Client: My target is an H-type lectin domain-containing protein from Paracoccus alkanivorans: MKDIVEIQHDQEQTLVGELQILSATGELFNHVDEGLPMWASHGDRSVRVDVVFRTPFKESPVVTLGLTGIDSAHDQNLRFWLAARNVTPTGFTIECNTWDDTHIARAAISWHAIGAANPAA

The starting binder is this antibody Fv: VH: EVKLVESGGGLVKPGGSLKLSCTASGITLSEYMFSWVRQIPEKRLEWVASIDGIGNTYYPDSVKGRFTISRDNVRNILYLQMSSLRSEDTALYYCARLYKPGYWGQGTLVTVSS VL: DIVMTQAAFSNPVTLGTSASISCRSTKSLLIYRDKNFLYWYLQKPGQSPQLLIYQGSKRASGVPDRFSSSGSGTDFTLRISRVEAEDVGVYYCAQLLHPTHTFGGGTKLEIK

Backbone model:
């Protein structure tokens, strides 16, 4: 298991009736500068980034993710799999996987969490 | 402050073996790619081994099969096991993180001589 | 393997003037986007090498802006404006393409 990193992106909050929408966009990782495994290795590799919601939900929200940018080596197949893991009222983990000979220099992400607003918040 | 300190160098006869150590502080070896780079007496730098954060190892043809890089994650020590040593392996051996931010130890001298 | 070629000596320079050090690779180092996977290291007398430039043109932390690197593909130049006495040493270019790395032979900078 690779170390989990906490994301520090500015989160936007939108309230629609009793729903809370939290979202953020920003860098997911940069592995090329420091020679980290998404770039400077091969085989199965992962980046895991913890997101802590700025305002908790009443119950676990639905989370959607999308890469908004990716820099990879130009002479190979691009391979990745993106998932939201361990979704709770207080946060979730972004997991980005790659495999084989793929080298990913950096990636950017956008996510949205939609769920019941916490009345006490 | 990151500190890399090499040890284990010395005089060895051709065909002999030697194990170099690099003790790291201020940095966790298993998080990054680390390398051994040697400096040949005529000032040339030559990469001889790397181990990445996953544990995969990499060597140039000049030392493949003779040198083995490894690490002890508990003690935070990087190793280079050298065997079948030749006179052309005489060099100052550095422990290094070549990628940014670029850390190098002070080196340990290996002399291969009859 | 990728061969990195440097001249062994630069022309000696007068303090305060500019110096240029060339590096040539046998294979293009343009790997992703517009970035070249070329690195420059300086070894001052009696010291271990230190990183100056990474990814073709980015200065490492603490490196003065009088150091710059240019070029793309196979031909690269490290330029030092306003050379100071502390800039004396051997400058190595290197490629850090996965899975192997190679260094140039080094170029010694000398002051007149």

Where do they meet?

Consultant: Mostly along the target's loop from Val32 to His42, and around its Asp71 to His74. All structures and binding effects here are inferred by computation rather than observed. Numbering is sequential along each chain. Binder residues are marked heavy or light, and all others are the target's.

Client: Can you tell me whether heavy Y58R damages the interface?

Consultant: Yes, predicted binding suffers. In CDR-H2, heavy Tyr58 rests against target His42 and hydrogen-bonds to it. Arginine reaches the Ala40 backbone instead, and elsewhere the salt bridge from heavy Arg97 to Glu34 disappears. The new contacts apparently cannot cover the losses, so the starting design remains the running best.

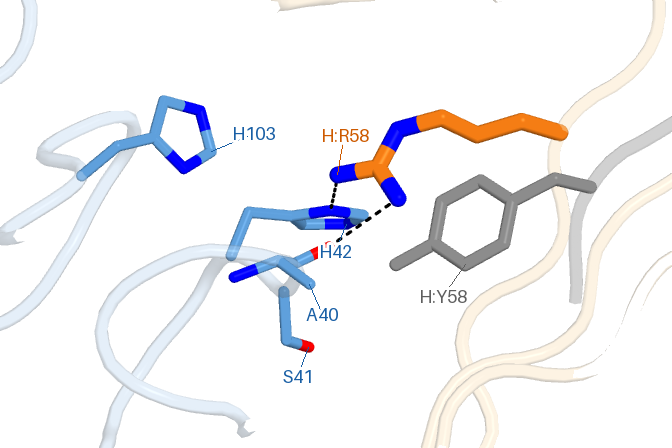
Heavy Y58R, with the old side chain gray, the new one orange, and target Ala40, Ser41, His42 and His103 blue. Throughout, dashed lines are the polar contacts of just the one model drawn; the text goes by what most predictions agree on, which may be fewer bonds.

Client: Does light H98T compromise recognition of the target?

Consultant: Yes, predicted recognition is badly compromised. Light His98 in CDR-L3 lies against target Ala40, Ser41 and His103. Threonine may be too small for that space, but the variant has no reliable modelled placement, so the cause is uncertain.

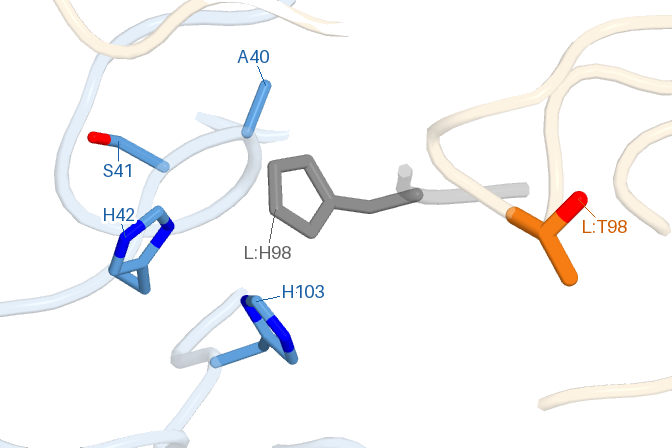
Light H98T beside target Ala40, Ser41, His42 and His103.

Client: Is it true, as my colleague thinks, that light K58R binds more poorly than the running best?

Consultant: Yes, the prediction agrees. Light Lys58 in CDR-L2 forms a salt bridge with target Asp33, despite the positive Arg106 nearby. Arginine keeps the charge but only grazes Asp33, suggesting that its broader tip fits less well.

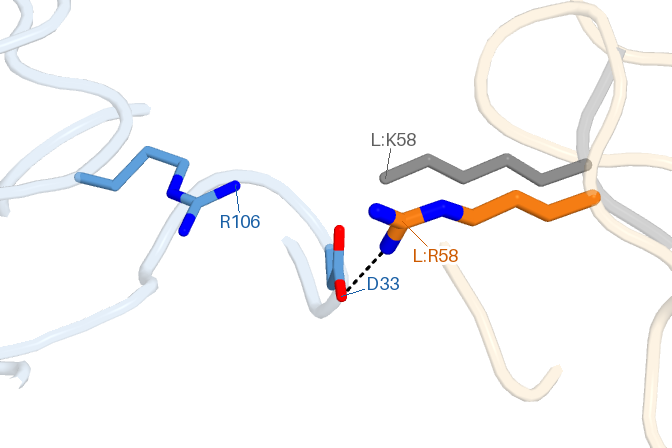
Light K58R with target Asp33 and Arg106.

Client: Would light R33K damage the interface?

Consultant: Yes, binding is expected to suffer greatly. Light Arg33 in CDR-L1 makes a salt bridge with target Asp71, and with lysine the binder cannot be placed confidently. Positive charge alone seems insufficient; arginine's reach and forked end may matter.

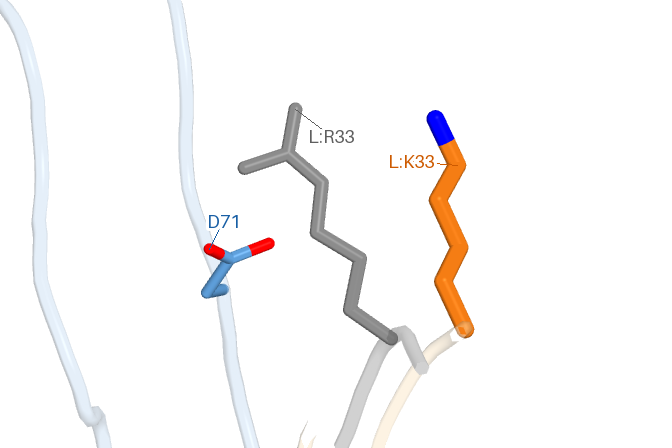
Light K33 from the R33K swap, overlaid on the earlier design's pose near target Asp71.

Client: Does light Y39I compromise recognition?

Consultant: Yes, severely, according to the prediction. Light Tyr39 in CDR-L1 only brushes target Val32, and the isoleucine variant has no dependable bound arrangement. So faint a contact does not explain the loss, though the ring might support neighbouring binder loops.

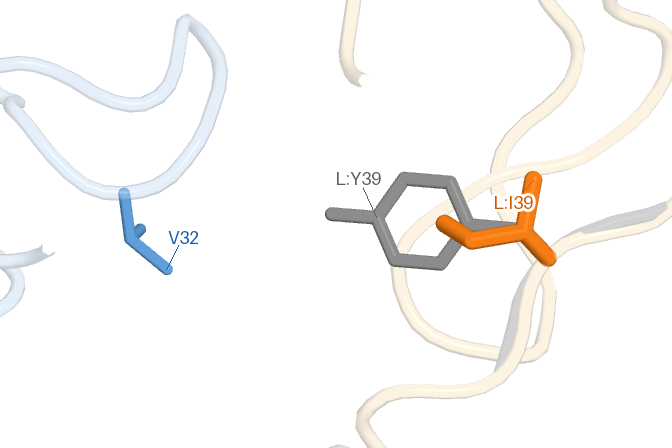
Light Y39I overlaid on the earlier design's pose, near target Val32.

Client: My colleague expects heavy R97Y to bind more poorly than the running best. Do you agree?

Consultant: No, it is predicted to bind more strongly and becomes the running best. Heavy Arg97 in CDR-H3 has a salt bridge with target Glu34. Tyrosine instead lies against Glu34 and hydrogen-bonds to its backbone. That fit seems to outweigh losing the bridge, along with the packing of heavy Tyr99 against Trp39 and heavy Lys100 against Asp33.

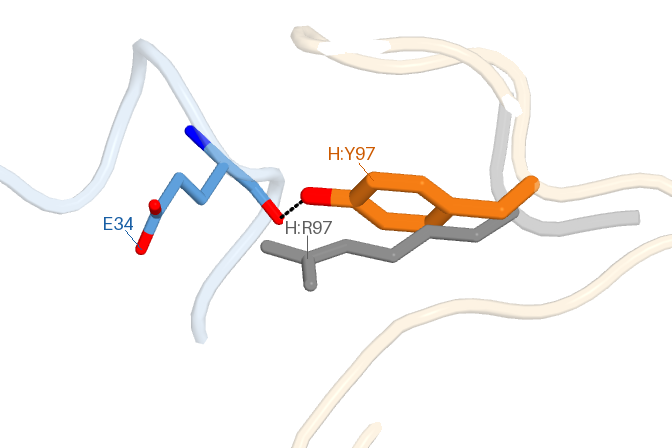
Heavy R97Y beside target Glu34.

Client: Could you tell me whether adding heavy I54T harms the interface?

Consultant: Yes, predicted binding falls sharply. Heavy Ile54 in CDR-H2 nestles against target Pro37 and Arg45. The smaller, more polar threonine may offer them too little nonpolar surface, although no trustworthy pose emerges to confirm it.

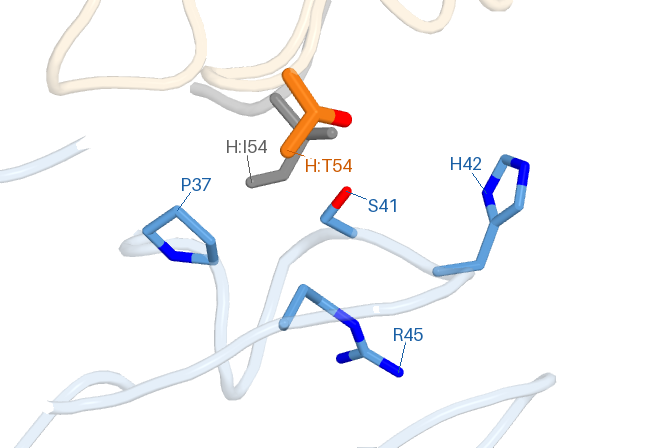
Heavy I54T overlaid on the earlier design's pose, with target Pro37, Ser41, His42 and Arg45.

Client: Does light R33Y impair recognition?

Consultant: Yes, modelled recognition is much poorer. Light Arg33 both touches target Asp71 and pairs with its charge, whereas tyrosine holds no lasting contact. Some packing against Glu34 and Ala73 also goes. Taken with the lysine result, this suggests Asp71 needs arginine's shape and charge together.

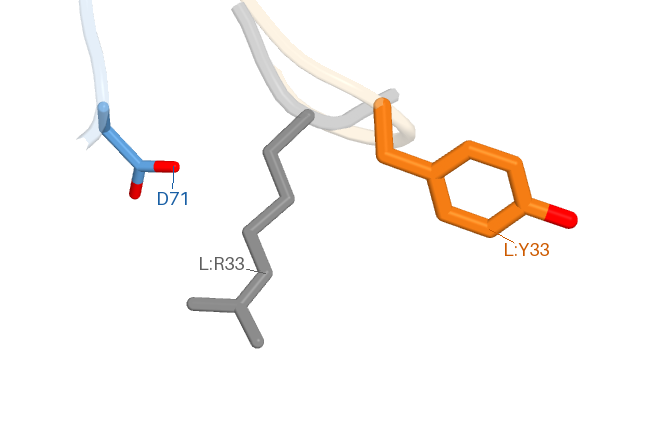
Light R33Y beside target Asp71.

Client: Does light I31A bind more poorly than the running best, as my colleague suspects?

Consultant: No, predicted binding strengthens, and the swap is carried forward. In CDR-L1, alanine gives up isoleucine's contact with target Ala73 but keeps the Trp39 contact and the backbone hydrogen bond to His74. Light Leu30 now packs against His74, light Tyr32 against Trp39, and heavy Lys100 against Asp33, although light His98 loses Ser41 and His103. A smaller side chain may let its neighbours settle closer.

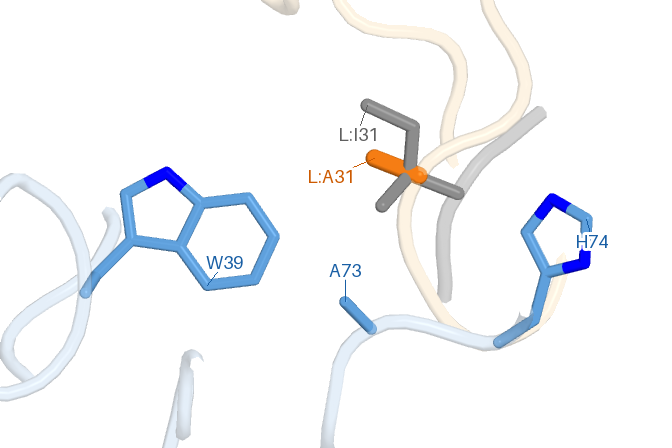
Light I31A with target Trp39, Ala73 and His74.

Client: Can you say whether heavy Y32R damages the interface?

Consultant: No, it is expected to benefit binding, so it joins the running best. Heavy Tyr32 in CDR-H1 leans on target Glu34 and Leu36. Arginine trades that packing for a salt bridge with Glu34, while heavy Met33 gains a backbone hydrogen bond with Gly35. Plausibly, this replaces the positive partner that Glu34 loses with heavy R97Y.

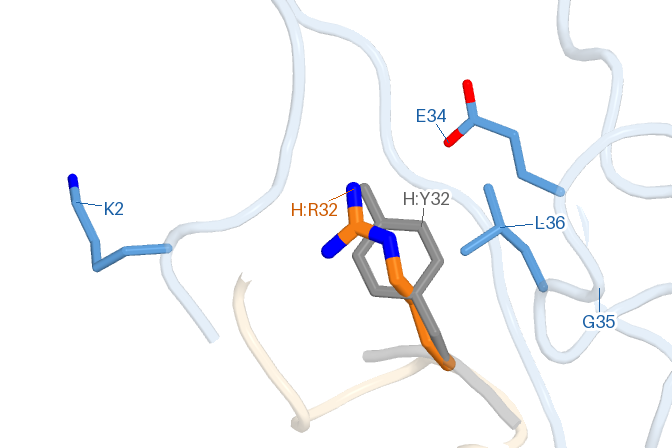
Heavy Y32R with target Lys2, Glu34, Gly35 and Leu36.

Client: Does light F37W compromise recognition of the target?

Consultant: Yes, computed recognition drops steeply. Like light Phe37, tryptophan contacts target Val32 and Trp39. Elsewhere in CDR-L1, however, light Ala31 loses both Trp39 and its backbone bond to His74, and light Tyr32 loses Val32. The larger ring probably displaces its own loop.

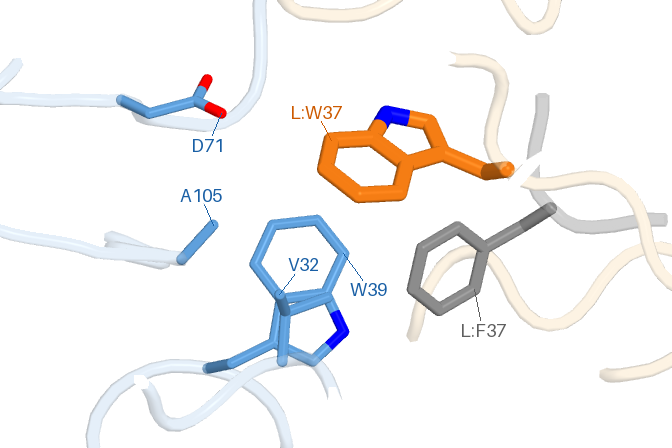
Light F37W with target Val32, Trp39, Asp71 and Ala105.

Client: My colleague thinks heavy D52K binds more poorly than the running best. What is your opinion?

Consultant: It is predicted to bind far more poorly. Heavy Asp52 in CDR-H2 sits against target Ser41 and hydrogen-bonds to it. Lysine is longer, oppositely charged and unable to accept that bond, which may explain why no convincing placement appears.

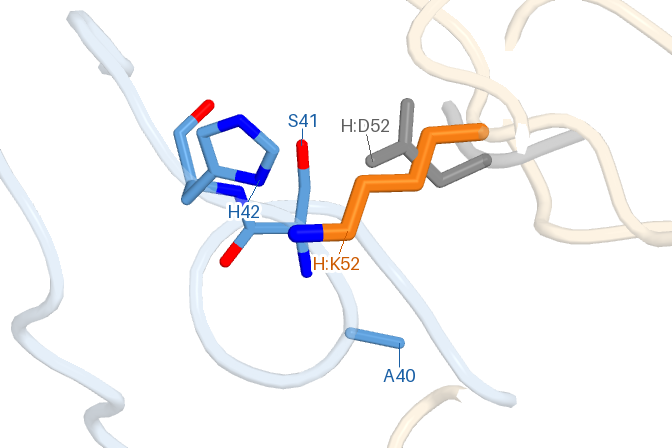
Heavy D52K overlaid on the earlier design's pose, with target Ala40, Ser41 and His42.

Client: Would heavy Y99V damage the interface?

Consultant: Yes, modelled binding weakens. Heavy Tyr99 in CDR-H3 covers target Glu34 and Gly35. Valine reaches only Glu34, and the backbone bond between heavy Met33 and Gly35 goes too. The ring's breadth seems to help hold this stretch in place.

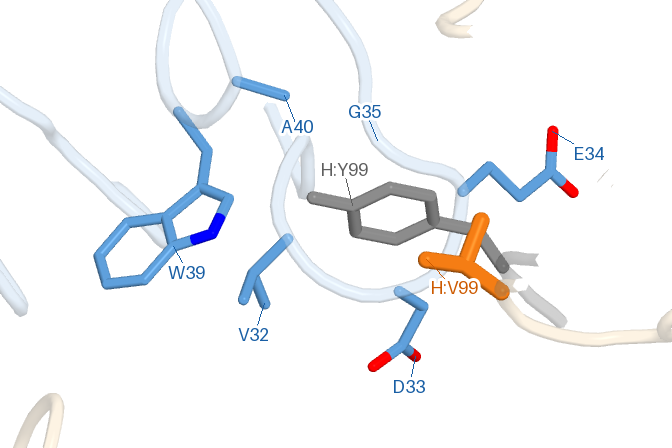
Heavy Y99V with target Val32 to Gly35, Trp39 and Ala40.

Client: Does light Q55Y compromise recognition?

Consultant: Yes, the predicted loss is large. Light Gln55 in CDR-L2 hydrogen-bonds to target Asp33. Tyrosine does too, and adds bonds to the Val32 and Asp33 backbone. However, light Lys58 loses its salt bridge with Asp33, and heavy Lys100 exchanges its backbone bond to that residue for a salt bridge. Disturbing this network apparently costs more than the extra bonds return.

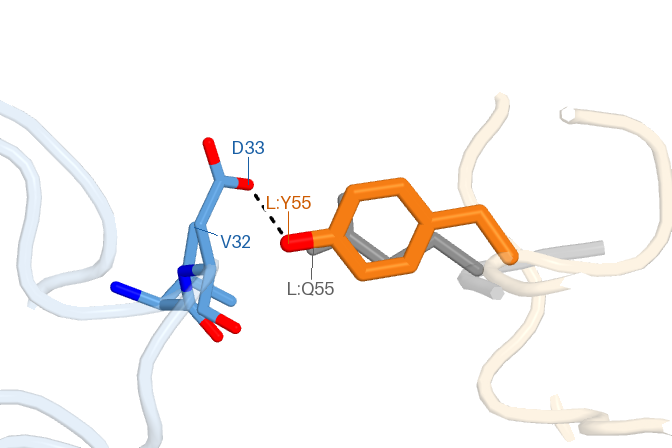
Light Q55Y beside target Val32 and Asp33.

Client: Which design is best overall?

Consultant: The one carrying heavy Y32R + heavy R97Y + light I31A. It is predicted to bind far better than the start, with a confidently modelled interface.

Its sequence is: VH: EVKLVESGGGLVKPGGSLKLSCTASGITLSERMFSWVRQIPEKRLEWVASIDGIGNTYYPDSVKGRFTISRDNVRNILYLQMSSLRSEDTALYYCAYLYKPGYWGQGTLVTVSS VL: DIVMTQAAFSNPVTLGTSASISCRSTKSLLAYRDKNFLYWYLQKPGQSPQLLIYQGSKRASGVPDRFSSSGSGTDFTLRISRVEAEDVGVYYCAQLLHPTHTFGGGTKLEIK

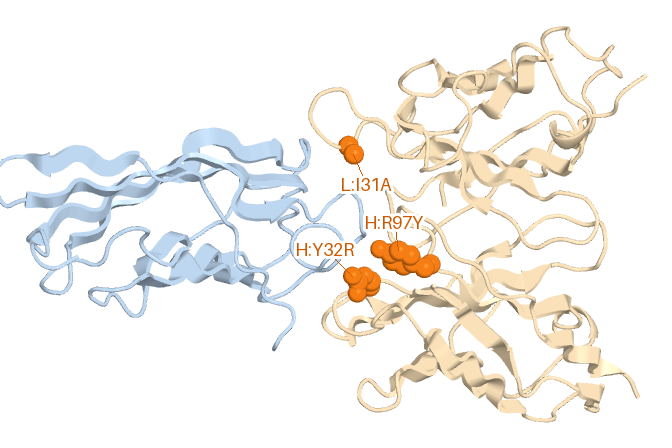
The whole final complex, with the target pale blue, the binder pale orange and side chains that differ from the start as orange spheres.

Client: What does this target want from a binder?

Consultant: The predictions favor well-fitted partners for its acidic residues. Target Glu34 takes a positive charge from heavy Arg32 and aromatic packing from heavy Tyr97 and heavy Tyr99. Asp33 suits light Gln55, light Lys58 and the backbone of heavy Lys100, while Asp71 prefers light Arg33.

Around target Val32 and Trp39, they favor the rings of light Tyr32 and light Phe37 beside a small light Ala31. Pro37 and Arg45 suit the nonpolar heavy Ile54, Ser41 a short hydrogen-bond acceptor in heavy Asp52, and His42 the ring of heavy Tyr58. Light Tyr39 and light His98 are also worth keeping, though the final contacts do not explain why.

The predictions argue against treating lysine and arginine as interchangeable, enlarging light Phe37 or light Gln55, shrinking heavy Ile54 or heavy Tyr99, and placing long positive side chains opposite target Ser41 and His42.